# Reading the interface of a minibinder against mycothiol acetyltransferase

The target was mycothiol acetyltransferase from Vibrionales, or possibly one domain of it: MQIRNAKVTDISSILELSMQINRQHHLGAPMVFAPASHGLADSEEYWLGLMLDPVGTFLVAVDAQQVVGFLVGKVTQNKGVSFIQSHKIARVNTIVVNDQVQSQGVGKALMKSFNQWAQASGAIELRLEVMEFNQQAKGFYESLGMETQSRTMSMRFEEN

The starting design was a minibinder of 83 residues: GIPKYVKEVVKEVMKELEELDSKLEKLSLEEFAEEFKEDDLKNLKNQYENAVEVFEDEPESKEFLERFKKIFEKYKKLREKVQ

This is the structural model for those sequences.
């Protein structure tokens, strides 16, 4: 298993993996997320745009010439706005591992590679968001040493 | 041929690059120094390097990468003159 930067030829594999996470989000929070088949053409353009982000990195995990997972993230900085110290924060946008190869360390390898890139880019903190329904992902992040920093609370108003 | 979504992304990036090139030809060195900083050069360098990696094996993107390189080198040379 090898971690490398994404290429344009990885787009179809990335889209297939992204449908896996889109289905998970729709099933877990159907009022927030549309079904996974929605907007496939726009999704390809979206992922390609992230590959070209000057402050980001887009990593793929390859096993036996197959893309089995990906991670895209970026380092952001609060610069030029205040004389107060600027902080660089690494943010994971998306991490997906093919559900048929779970528990083979693919997610850990992707995160390790991203953390190395993020630290080399000057980040002092790593942040990501995980939906409350996704307890497996939360457990994974906790096993990597991450802690909950905040919670997004919501309430739906009743319709008459 | 090349997928439609790839053509659209390249077209949008080329539009941004040609707008930058137009500014580089219009601005005096003093105006350039005020509008474009070292961080902007670093971002442009990173964007070019990402494009090279993403499209390296796509022969139909060769003209795009060559044009991108020329604009990046022009910007870099202007930054050297300001410093």

Every structure and every effect on binding described here was predicted by computer, and none was measured.

The site combined a hydrophobic patch on the target's helices (V8, I11, L48, M51 and L52) with an acidic edge (E44 and E45) and a loop running through D53 and P54 toward G56. The binder's first helix laid Y5, V6 and V9 around target L48. Its third helix brought N46 and N50 to the loop, and V54 and F55 to target V8 and L52. Each trial changed the best design so far, called the incumbent, and was judged against it.

## The third helix at the patch and loop

Trial 1 combined V54F and F55Y. Binder V54 had rested against target V8, M51 and L52, with a hydrogen bond between its backbone and that of V8, while binder F55 had touched V8 and L52. The variant was scored, and the predicted verdict was strongly detrimental. No reliable pose emerged. Extra bulk at 54 or a hydroxyl at 55 might have disturbed the hydrophobic fit, but the two effects could not be separated.

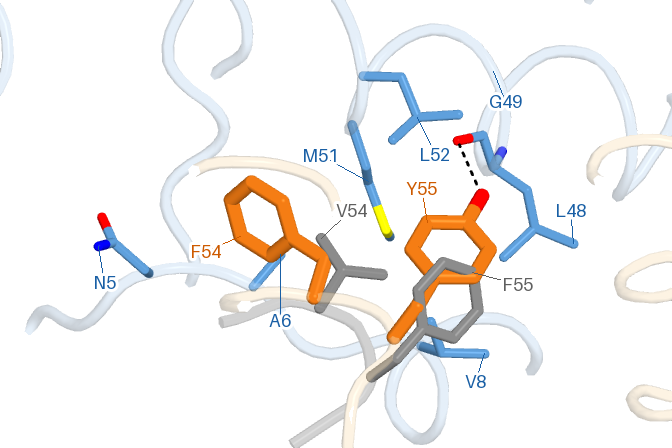
V54F and F55Y near target V8, L48, M51 and L52, with old side chains in gray, new ones in orange and target residues in blue. Only one of the repeated predictions is pictured each time, with dashes for its possible hydrogen bonds; the text goes by what most predictions agree on, which may be fewer bonds.

Trial 2 made N50M, replacing a binder residue that touched target L52 and hydrogen-bonded to the backbone of D53. Predicted binding trailed far behind that of the incumbent, and the variant could not be placed with confidence. Methionine lacks asparagine's amide, so the loss of that hydrogen bond was a plausible cause.

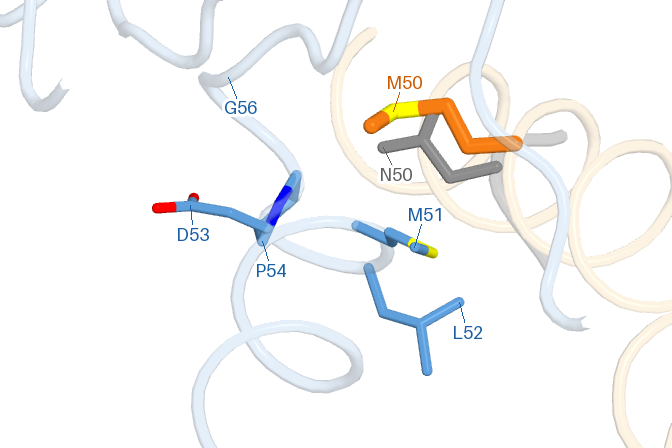
N50M beside target L52, D53, P54 and G56.

Trial 3 introduced D39E at a binder position with no steady target contact. After this change, the binder showed a large loss in predicted affinity relative to the incumbent. The pose shifted, and E39 met target A120. Binder Y5, V6 and N46 lost their packing against target I11, L48 and P54, respectively. Binder V13 reached target L52, while binder E16 reached target P54 and approached the similarly charged D53. The rearrangement probably mattered, though the contacts did not reveal why one extra methylene would cause it.

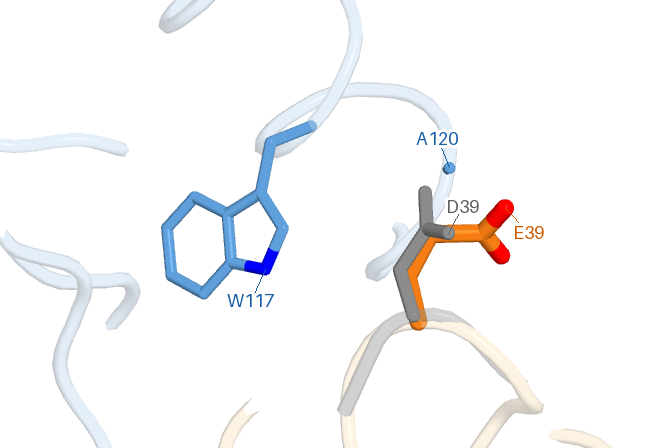
D39E near target W117 and A120, with the old binder superimposed on the variant's pose.

## Contacts around target L48 and P54

In trial 4, the change was V6I, where the binder's valine had leaned on target L48. The computed outcome for binding was essentially no change. Isoleucine kept L48 and also reached target V8, suggesting room for a slightly larger hydrophobic group but little reward for it. The change was not kept.

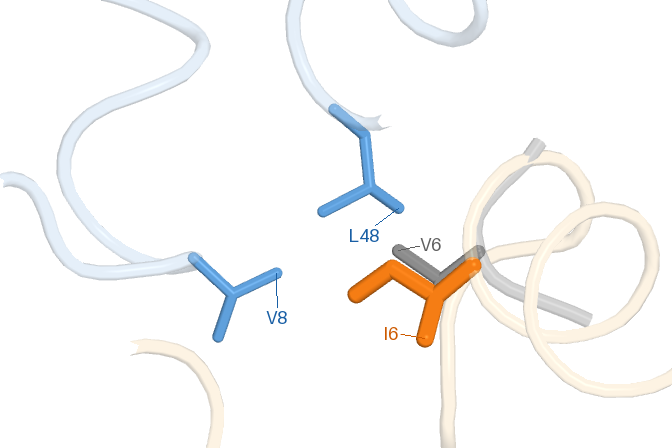
V6I with target V8 and L48.

Trial 5 tested N46I. Binder N46 had lain against target P54 and hydrogen-bonded to its backbone. The computed verdict on this variant was severely detrimental, and no dependable pose was found. Isoleucine can pack against a proline ring, but its side chain cannot hydrogen-bond, and its branching close to the backbone may also have fitted poorly.

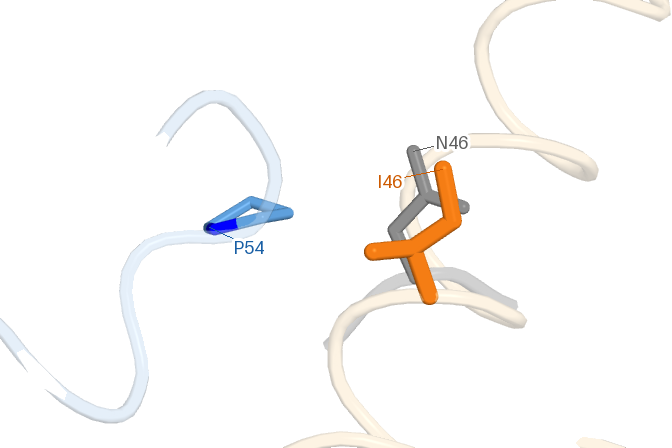
N46I next to target P54.

Trial 6 made F55G, removing the binder ring that covered target V8 and L52. Modelled binding fell far short of the incumbent's, and the binder's placement was uncertain. Glycine offers no side chain for packing and tends to destabilize helices, and either property could have contributed.

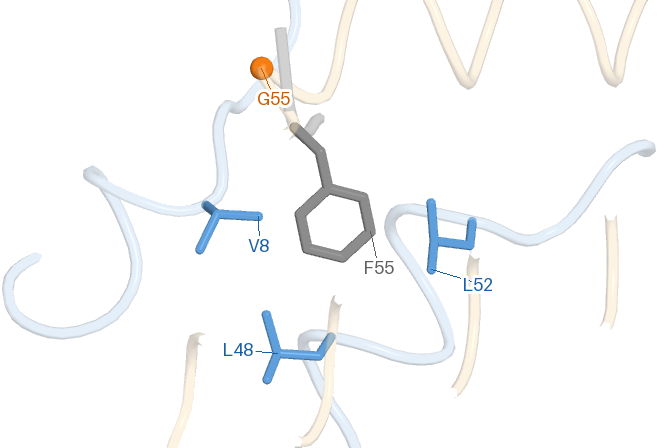
F55G facing target V8, L48 and L52.

Trial 7 replaced the same ring over target V8 and L52 through F55R. After this change, expected affinity was much lower than the incumbent's. Again there was no trustworthy pose. Arginine is large, but its charged tip probably suited this hydrophobic surface poorly. The starting design remained the incumbent.

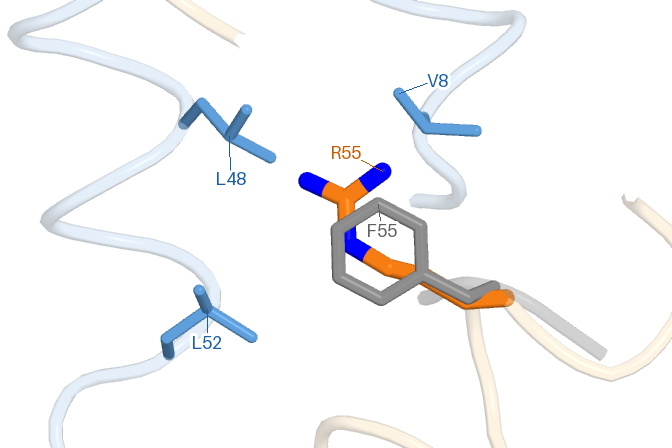
F55R near target V8, L48 and L52, with the variant superimposed on the earlier design's pose.

## Along the third helix, from target P54 to N5

Two changes were made in trial 8: N46K and E53S. Binder N46 had touched target P54 and bonded to its backbone, and binder E53 had rested on target N5. The predicted outcome for binding was an improvement. K46 stayed against P54 without the hydrogen bond, S53 only grazed target N5, A6 and K7, and binder V6 lost contact with target L48. These contacts did not explain the gain, and neither change could be credited alone. Both were carried forward.

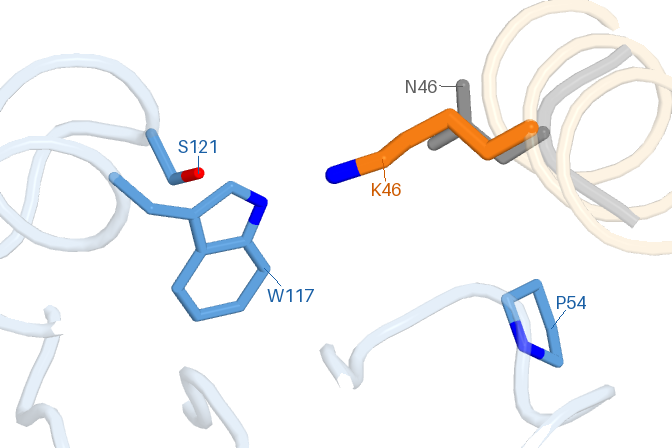
N46K among target P54, W117 and S121.

Trial 9 tested V54W, at the binder valine nestled among target V8, M51 and L52. When the variant was scored, the prediction was strongly detrimental. It had no well-defined pose. The likely reason was that a space suited to valine could not hold an indole ring, and crowding there could also have broken the backbone hydrogen bond to target V8.

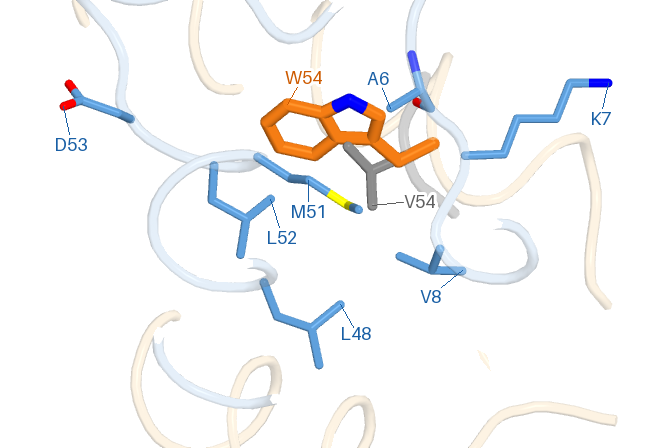
V54W amid target K7, V8, L48, M51 and L52.

Trial 10 paired M14K with S53E. Binder M14 had no consistent target contact, and S53 had only brushed target N5, A6 and K7. Predicted binding resembled that of the incumbent. K14 likewise found no steady partner, while the restored E53 touched target N5 and hydrogen-bonded to it. Position 53 seemed to tolerate either residue, although the two changes might have offset each other. Neither was kept.

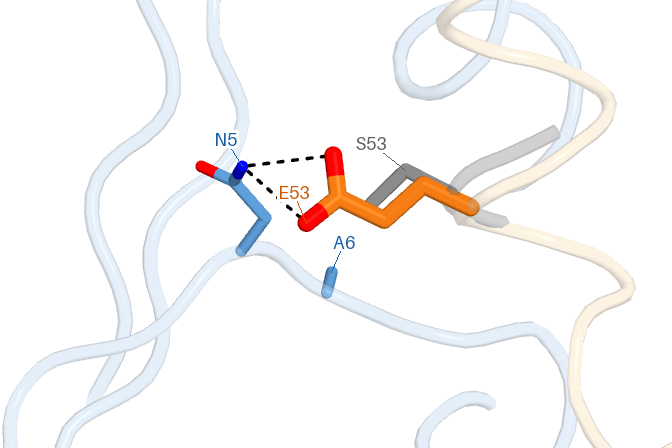
S53E beside target N5 and A6.

## Both helices across the hydrophobic patch

Trial 11 made V9N in the binder's first helix, where valine had contacted target E45 and L48. After the change, the binder showed a loss in computed affinity relative to the incumbent. N9 retained L48 but lost E45. A polar amide was probably a poorer neighbor for leucine than valine's methyl groups had been.

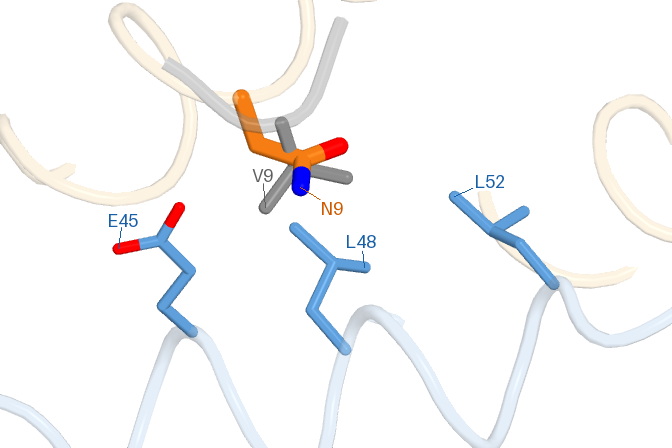
V9N with target E45, L48 and L52.

In trial 12, the changes were K46M and V54E. Binder K46 had lain on target P54, and V54 had sat among target V8, M51 and L52. The modelled outcome for binding was a steep decline, with no reliable pose to inspect. Burying a carboxylate among hydrophobic residues is costly, which made V54E a plausible cause, but K46M could have contributed.

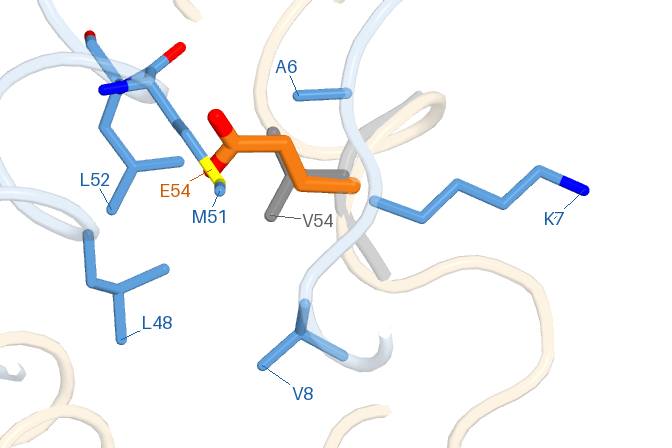
V54E near target V8, M51 and L52, with the variant overlaid on the earlier design's pose.

Trial 13 tested F55L, exchanging the binder ring on target V8 and L52 for a smaller aliphatic group. The predicted verdict was detrimental. L55 touched V8 but no longer L52, while binder V6 regained target L48. Hydrophobic character alone appeared insufficient, perhaps because leucine lacked the ring's reach.

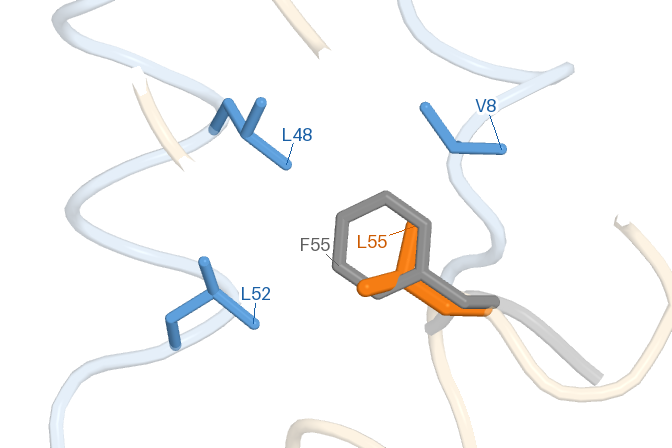
F55L opposite target V8, L48 and L52.

## The acidic edge and the neighboring patch

Trial 14 introduced E8K, where the binder's glutamate had made only glancing contact with target E45. Predicted binding surpassed that of the incumbent. K8 lay against E45 and formed a salt bridge with it, and binder V6 recovered its contact with target L48. Replacing a negative charge with a positive one beside an acidic residue was the likely benefit. E8K joined N46K and E53S in the incumbent.

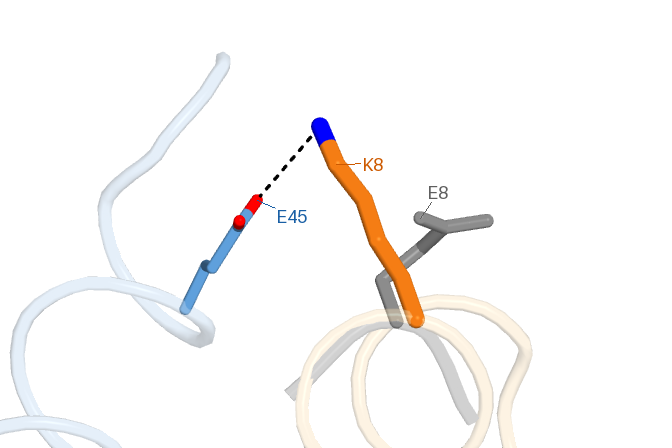
E8K beside target E45.

Trial 15 combined Y5N and F55W. In the incumbent, binder Y5 had spanned target I11, E44 and L48, and F55 had covered target V8 and L52. After these changes, the binder showed a large drop in predicted affinity. The new asparagine touched E44 and hydrogen-bonded to it, but gave up I11 and L48. W55 kept V8 and L52, although binder V54 lost L52. Binder N43 and E58 gained contacts with target P54 and V8, respectively. Lost tyrosine packing, crowding by tryptophan, or both could have accounted for the result.

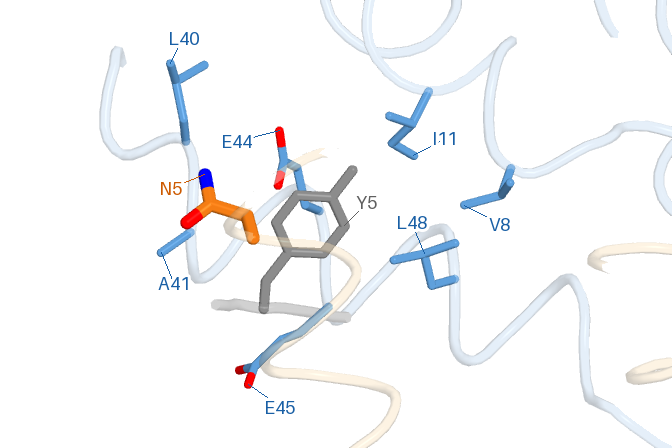
Y5N near target I11, E44, E45 and L48.

Trial 16 brought the changes K8N and Q47I. Binder K8 had formed the salt bridge with target E45, while Q47 had skimmed target L52 and P54. The expected outcome for binding was no appreciable change. N8 hydrogen-bonded to E45, and I47 settled against P54. Binder Y5 and F55 gained target E45 and L48, respectively, and binder N50 bonded to the backbone of target L52. Binder V6 lost L48, and binder E12 no longer sat close to the like charge of E45. These adjustments may have balanced the missing salt bridge. The incumbent stayed.

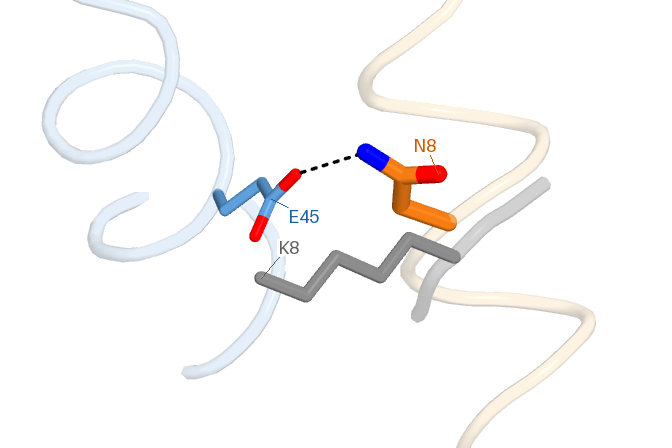
K8N next to target E45.

Trial 17 tested F55I, again at the binder ring touching target V8 and L52. Once scored, the variant was predicted to be strongly detrimental. I55 kept only V8, which binder E58 now also touched. Like leucine, isoleucine failed to reach L52. Its branching near the backbone might have added a penalty in the helix, though the two were tested on different incumbents.

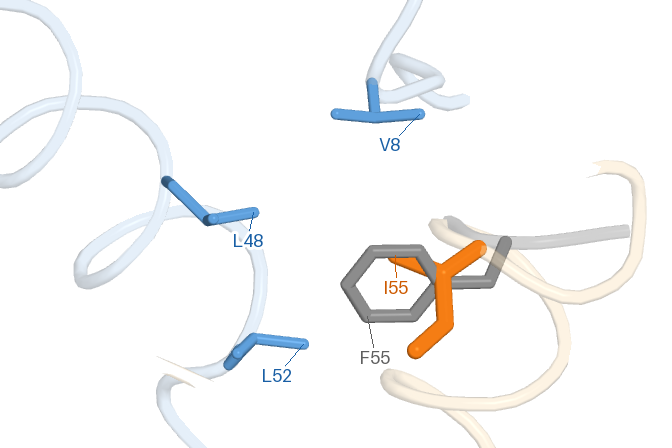
F55I with target V8, L48 and L52.

## The backbone around target P54

Trial 18 made K46N, returning the binder lysine that rested on target P54 to asparagine. Predicted binding far surpassed that of the incumbent. N46 hydrogen-bonded to the backbone of target P54 and G56. Binder D39 gained a salt bridge with target K88, and binder N43 and Y5 gained packing against target P54 and E45, respectively, while binder N50 lost its packing against target L52. The short amide probably anchored the loop better than lysine could. The change was kept, and it suggested that the gain in trial 8 had not depended on lysine.

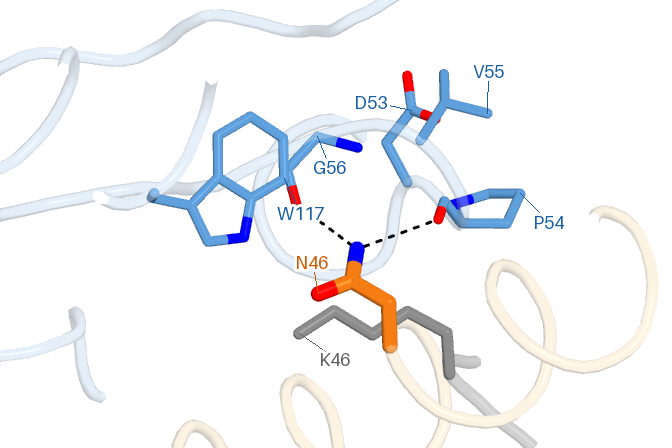
K46N beside target D53, P54, V55 and G56.

## The interface as a whole

The best design overall was the one from trial 18: GIPKYVKKVVKEVMKELEELDSKLEKLSLEEFAEEFKEDDLKNLKNQYENAVSVFEDEPESKEFLERFKKIFEKYKKLREKVQ

It differed from the start only by E8K and E53S. Its predicted binding was far better than the start's, and its interface was modelled with confidence.

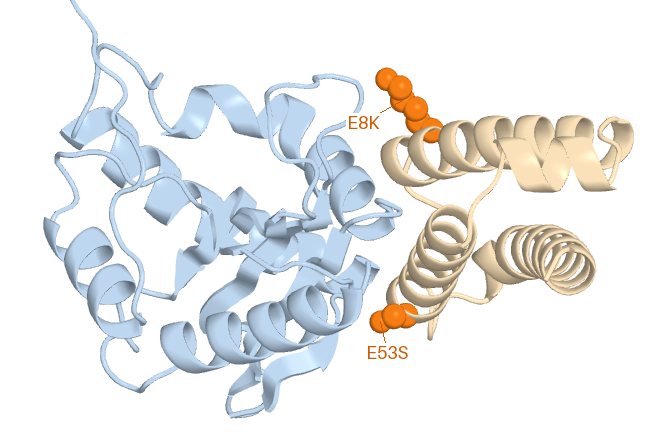
The whole final complex, with the target in pale blue, the binder in pale orange and the side chains changed by E8K and E53S as orange spheres.

On the hydrophobic patch, the predictions favored a compact valine at binder position 54 and phenylalanine at 55, both against target V8 and L52. Tryptophan at 54 was disfavored, as were glycine, arginine, leucine and isoleucine at 55. Phenylalanine or glutamate at 54 and tyrosine or tryptophan at 55 appeared only in losing pairs, so the case for avoiding them was less direct.

At the target's loop, the predictions favored asparagines at binder positions 46 and 50, whose amides could bond to the backbone, over hydrophobic replacements. They also preferred aspartate to glutamate at binder position 39, near target K88.

On the binder's first helix, they favored valine over asparagine at 9, accepted valine or isoleucine at 6, and preferred lysine to glutamate at 8, opposite target E45. Binder Y5 seemed worth keeping for its broad packing, although it was never changed alone, and the contribution of S53 remained unresolved. Overall, the predictions favored closely fitted hydrophobic side chains on the patch, short amides along the loop and a positive charge facing the acidic edge.